Client: The target is a CH-like domain-containing protein from the obscura group. Where is the binding site?

Consultant: On a helical surface rich in glutamine, with a methionine patch and an acidic loop alongside. All structures and binding effects here are computed predictions, not laboratory measurements.

Client: The target sequence is: MSSFRQLNYQQCQTLDQWLLTYGVLLNHRTRHEFSDVLPVARLFNKVHPGRVDLNRYVARNSVALKASNWRIFNARVLKKMNMGLTPKDEDKLARAVEWVQDALLYRLMMTVEEIDDVGQDFSYENSAPKIKKRNQETLM

The starting minibinder, 81 residues long, is: HLTKEEKRARYKAQIKLLEGYIRTLSGKWETLFGGVKALQAEGKDTPEVKERIKAILRLMIKVLKKIENAQEDIEDLEELL

Modelled complex:
């Protein structure tokens, strides 16, 4: 699994808007809450119902115990989604390192919908008369 | 059958085309994001506005996926140089 990278402007803006559709606003308080795995696991379960057994997680308040929760979540959930964490990533999440939190949530967002036929519409031969619909064509 | 120098020139040309494609996609993203901001600026918190914002966000996510795929293709071509 590739390591996390810091998000650029477009990625951050898209992520912030997407999180709002789930009632999540990233601020100092929510970032601190998200250093524990359970609130993040709840979000994962809202996005992909049935993917997370929430009963496995008990709220923790120390970095070491939070990191242990992240290791369990990584093994049981994230690795199965091809989103595996390194031990350094687990520690950074437990310490509320904002750019790592952003990167993880961004990967979750990117699992929501497969892009339509990857690379299929990279040709601009849109002259093809497939069922192309424009407002004016429906009015003819 | 291409020489090594001809293959490198072809790869460089493909990278330039992909860079142009990415710029076009980034423009589409900006237009879509402008649409979201315009809807939010109206200040109406109706179910219809929320659904329109979600629809635009789905398109913005698809554009980001296409950009990232094209960036990966550029990285692959650069490894061949």
């Amino acid at each position: 699994m590739s390591s996390f990278r810091q998000l650029n402007y477009q990625q951050c803006q898209t992520l912030d808007q997407w999180l709002l559709t789930y009632g999540v606003l990233l601020n100092h308080r929510t970032r601190h809450e998200f250093s524990d795995v359970l609130p993040v696991a709840r979000l994962f379960n809202k996005v992909h119902p049935g993917r997370v057994d929430l009963n496995r997680y008990v709220a923790r308040n120390s970095v070491a115990l939070k990191a242990s929760n992240w290791r369990i979540f990584n093994a049981r959930v994230l690795k199965k989604m091809n989103m595996g964490l390194t031990p350094k990533d687990e520690d950074k999440l437990a310490r509320a390192v904002e750019w790592v939190q952003d990167a993880l949530l961004y990967r979750l967002m990117m699992t929501v919908e497969e892009i339509d036929d990857v690379g299929q519409d990279f040709s601009y031969e849109n002259s093809a008369p497939k069922i192309k619909k424009r407002n004016q064509e429906t009015l003819m | 059958h291409l020489t090594k120098e001809e293959k490198r020139a072809r790869y460089k040309a493909q990278i330039k085309l992909l860079e142009g494609y990415i710029r076009t996609l980034s423009g589409k993203w900006e237009t879509l994001f402008g649409g979201v901001k315009a809807l939010q600026a109206e200040g109406k918190d109706t179910p219809e506005v929320k659904e329109r914002i979600k629809a635009i966000l789905r398109l913005m996510i698809k554009v980001l996926k296409k950009i990232e795929n094209a960036q990966e293709d550029i990285e692959d071509l650069e490894e061949l140089l």

The first step pairs L57A with E68R. Binder L57 rests against target Q17, and binder E68 hydrogen-bonds to target Q11 and Y106. Does this improve or worsen binding?

Consultant: It is predicted to worsen it greatly. No reliable pose emerges. Lost packing or the reversed charge could be responsible.

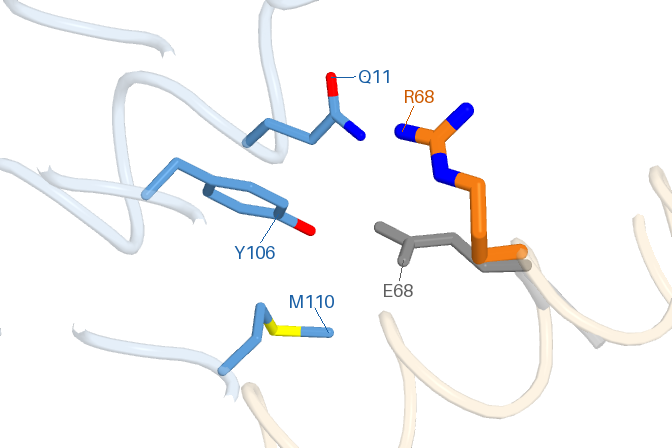
E68R overlaid on the earlier pose near target Q11, Y106 and M110, with the old side chain gray, the new orange and the target blue. In every panel, a dashed line is a polar contact in that particular model; the text follows the consensus of the predictions, so the two can differ.

Client: E30L replaces a glutamate that grazes target Q10. Is the effect on affinity positive, negative, or null?

Consultant: Negative, in the model. Leucine finds no lasting contact and may suit this polar edge poorly.

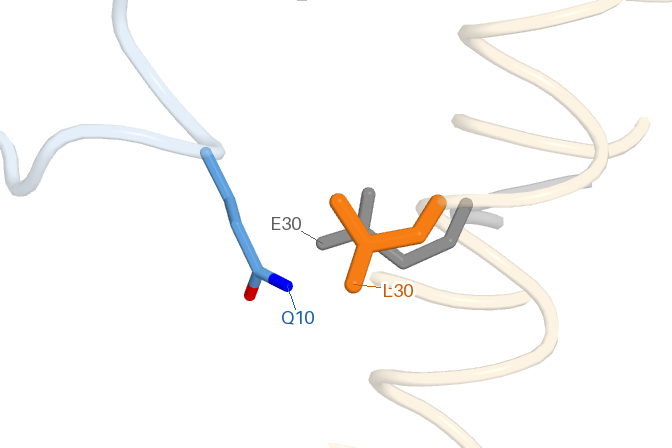
E30L beside target Q10.

Client: Next come L64F and K65R. Binder L64 touches target T14 and Y106; binder K65 hydrogen-bonds to the target backbone at M110 and E113 and contacts M110 and I115. Might this variant bind more poorly?

Consultant: Yes, poorer binding is expected. The binder sits differently, and neither new residue holds a contact. Phenylalanine may be too bulky here.

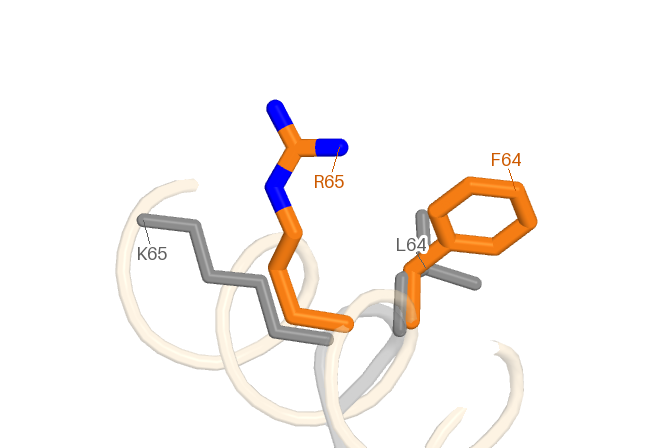
K65R and L64F, with the old binder overlaid on the new pose.

Client: L64M changes only that leucine against target T14 and Y106. Is this a stronger binder?

Consultant: No, it is predicted to be weaker. Methionine meets target Q10 and Q11 instead, while binder F33 gains target Q17. Leucine's branched shape probably fits better.

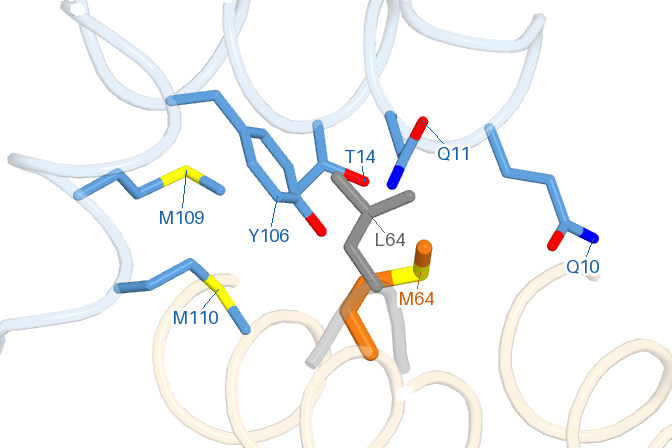
L64M among target Q10, Q11, T14 and Y106.

Client: K65Y replaces the lysine bonded to the target backbone. Keep or toss?

Consultant: Toss; modelled binding worsens. The pose shifts, and tyrosine lies against target M110 without the backbone bonds. A new salt bridge from binder E72 to target R134 apparently cannot compensate.

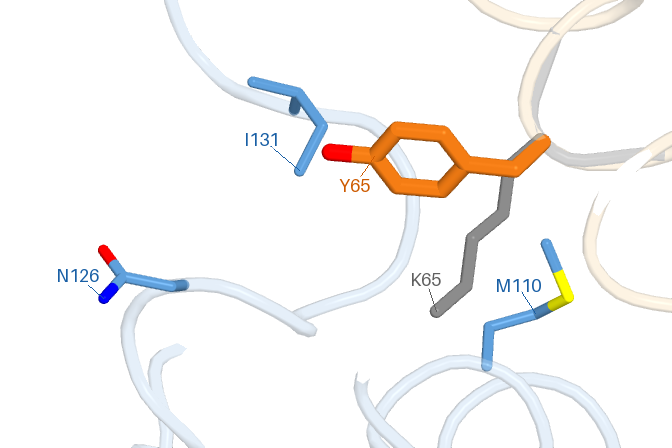
K65Y near target M110, N126 and I131, with the old binder overlaid on the new pose.

Client: K62L comes with E68R. Binder K62 only brushes target E113, while binder E68 bonds to target Q11 and Y106. Does binding improve or worsen?

Consultant: It worsens sharply in the prediction, leaving no dependable pose. Both steps containing E68R end this way, which implicates it without isolating it.

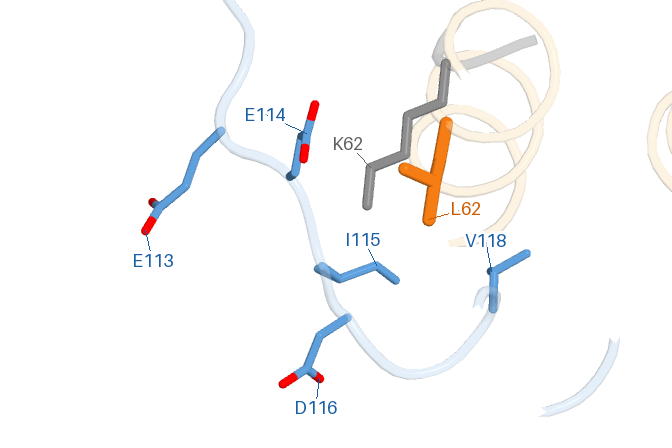
K62L near target E113, E114, I115 and D116.

Client: K65R alone replaces the lysine contacting target M110, E113 and I115. Positive, negative, or null?

Consultant: Positive for predicted affinity, so this becomes the template, the design that further mutations build on. Arginine keeps the backbone bond to target M110 and forms a salt bridge with target E114. In the shifted pose, binder I61 gains target M110 and binder L64 gains target Q10. Arginine's broad charged tip seems able to serve backbone and acid together. This also points to L64F as the trouble in the earlier pair.

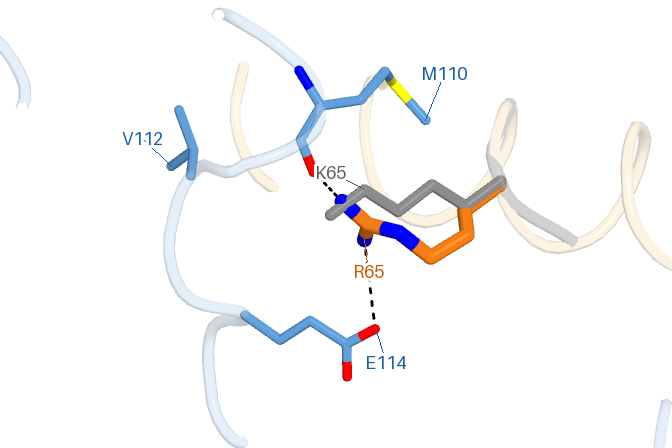
K65R near target M110, V112 and E114, with the old binder overlaid on the new pose.

Client: D76G removes an aspartate with no stable target contact. Might it bind more poorly?

Consultant: No; predicted binding is similar, and the template stays. Glycine makes no contact either, though the pose shifts and binder L64 loses target Q10.

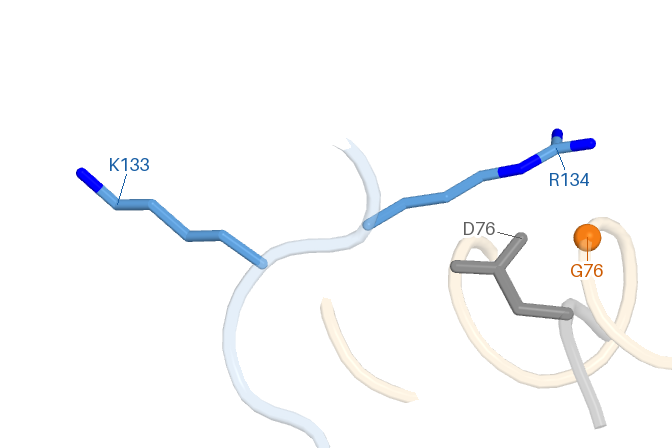
D76G with target K133 and R134.

Client: R58F replaces an arginine lying against target I115. Is that a stronger binder?

Consultant: No, it is modelled as weaker. Phenylalanine meets target D116, the pose moves, and binder R65 loses its bridge to target E114. The acidic loop probably prefers a positive neighbor here.

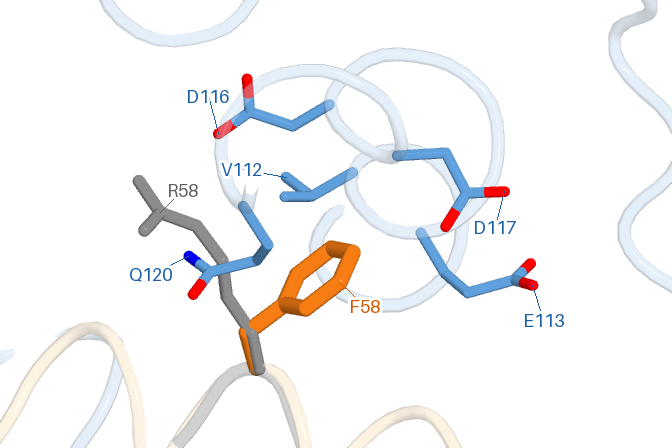
R58F near target E113, D116 and D117, with the old binder overlaid on the new pose.

Client: Now V63M with L64F. Binder V63 has no regular partner; binder L64 touches target Q10, T14 and Y106. Keep or toss?

Consultant: Toss; computed binding is far worse, with no trustworthy pose. Crowding by phenylalanine is again plausible, though V63M may contribute.

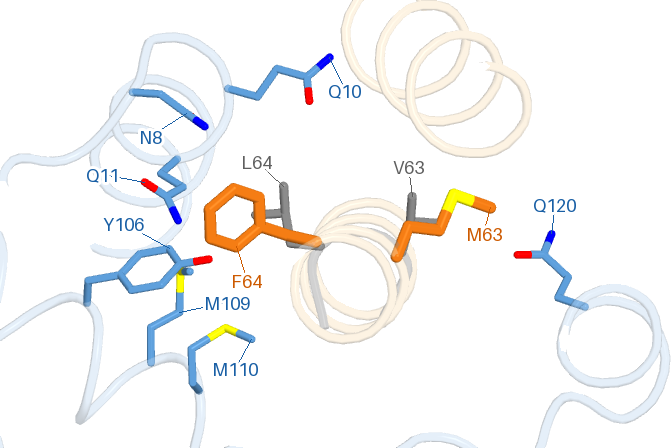
L64F and V63M overlaid on the earlier pose near target Q10, Q11 and Y106.

Client: L57Y changes the leucine against target Q17. Does it improve or worsen binding?

Consultant: It worsens predicted binding severely, and the binder cannot be placed with confidence. The larger ring probably lacks room against the target helix.

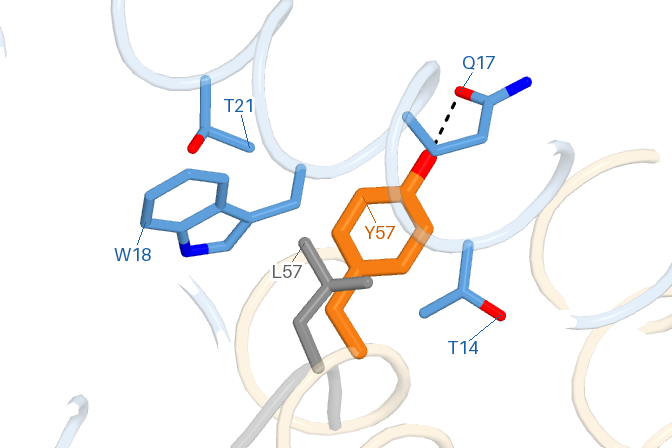
L57Y among target T14, Q17, W18 and T21.

Client: S26L, V36M and D76Q arrive together. The serine skims target Q10, the valine touches target Q17, and the aspartate has no partner. Is the effect positive, negative, or null?

Consultant: Negative, by prediction. Leucine meets target Q10, methionine keeps target Q17, and glutamine stays free. But the pose shifts, separating binder L64 from target Q10 and breaking a salt bridge from binder E75 to target R5. Added bulk may be the cause, though no single mutation can be blamed.

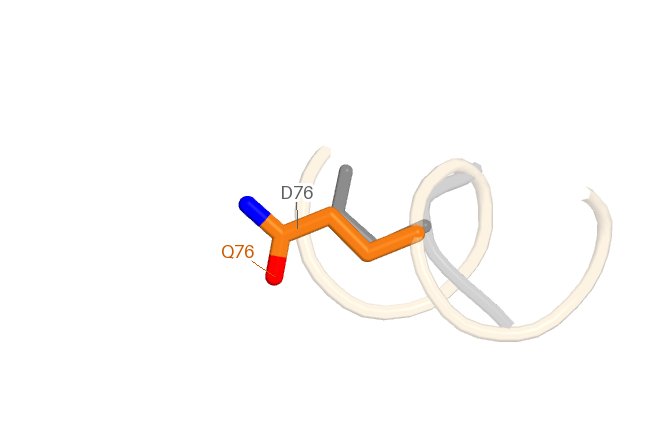
D76Q, with the old binder overlaid on the new pose.

Client: Consider E30N, K62E and R65E. Binder E30 grazes target Q10; binder K62 brushes target I115, D117 and D121; binder R65 holds target M110 and E114. Might binding be poorer?

Consultant: No; it is expected to be similar, and the template stays. The binder adopts another pose, where none of the new residues makes lasting contact. The contacts don't explain why it fares as well.

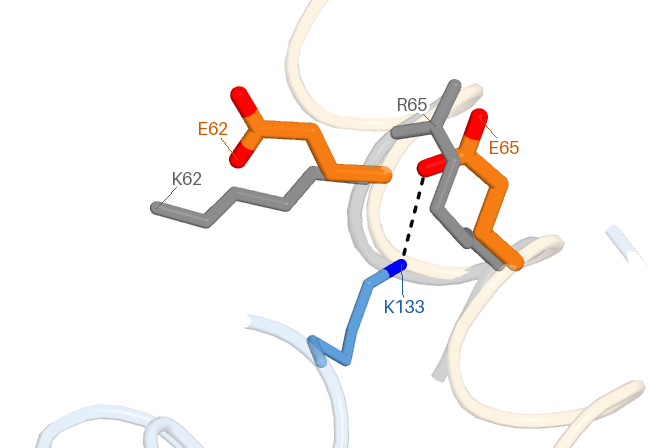
R65E and K62E with target K133, the old binder overlaid on the new pose.

Client: V63T comes with I67K. The valine has no steady partner, and the isoleucine just reaches target Q10. Is this variant stronger?

Consultant: Yes, stronger in the model, and both mutations enter the template. Lysine hydrogen-bonds to target Q10, while threonine stays free. The shifted pose loses the contacts of binder L64 with target Q10 and binder E75 with target R5. Giving glutamine a polar partner may explain the gain, but neither mutation appears alone.

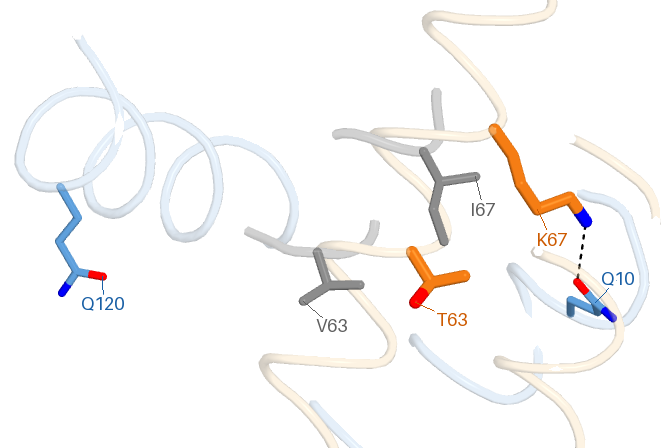
I67K and V63T with target Q10 and Q120.

Client: E5A and E68D: binder E5 has no target partner, and binder E68 bonds to target Q11 and Y106, also leaning on that ring. Keep or toss?

Consultant: Keep both; predicted binding improves. Alanine makes no contact, and aspartate retains both hydrogen bonds. The pose adjusts: binder E30 bonds to target Q10, and binder L64 and E75 regain their lost contacts. The shorter acid may seat the helix better, although E5A could contribute.

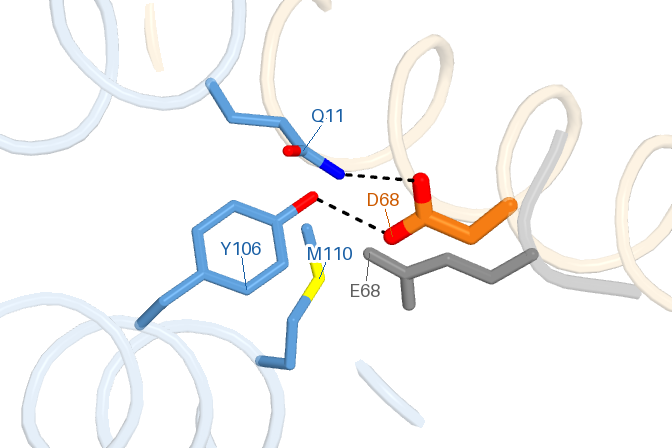
E68D near target Q11, Y106 and M110.

Client: What about R10Y, P47E and K62R? Binder R10 and P47 lack stable contacts, and binder K62 now rests on target D117. Does binding improve or worsen?

Consultant: It is predicted to improve, and all three join the template. Arginine forms salt bridges with target E114 and D116, and binder V36 settles against target Q17 as the pose shifts. The other two new residues stay off the target, so K62R is the likeliest cause, though unproven.

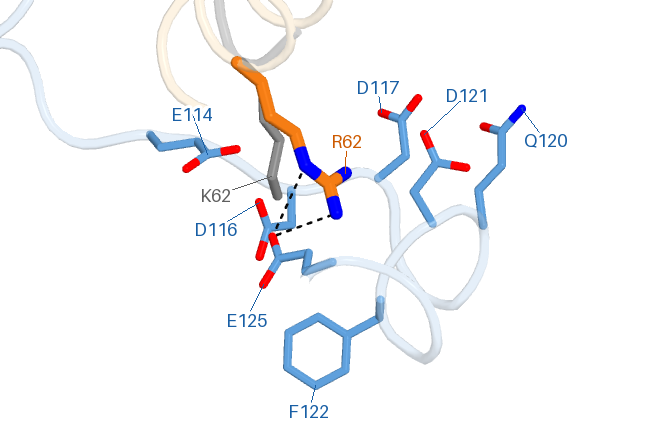
K62R near target E114, D116 and D117.

Client: Which design comes out best overall?

Consultant: That template, predicted to bind far better than the start. It carries E5A, R10Y, P47E, K62R, V63T, K65R, I67K and E68D: HLTKAEKRAYYKAQIKLLEGYIRTLSGKWETLFGGVKALQAEGKDTEEVKERIKAILRLMIRTLRKKDNAQEDIEDLEELL

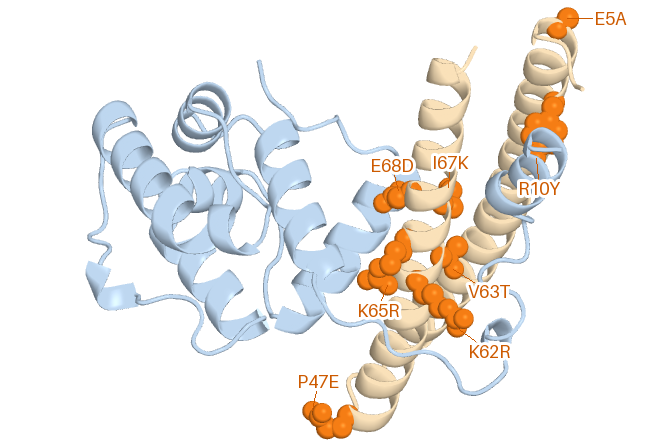
The final complex, with the target pale blue, the binder pale orange and the changed side chains as orange spheres.

Client: So what does this target want from a binder?

Consultant: The predictions favor leucines at binder positions 57, against target Q17, and 64, against target T14 and Y106. Binder W29, F33 and I61 also pack into the interface, though no step varies them.

Around that center, they favor arginines at binder 58, 62 and 65 along the acidic loop, hydrogen-bonding side chains at 30 and 67 for target Q10, and an acid at 68, probably aspartate, for target Q11 and Y106. Several of these preferences rest on grouped mutations, and acids at 62 and 65 are tolerated in another pose.

They disfavor the aromatic replacements at binder 57, 58, 64 and 65, methionine at 64, leucine at 30 and, probably, arginine at 68.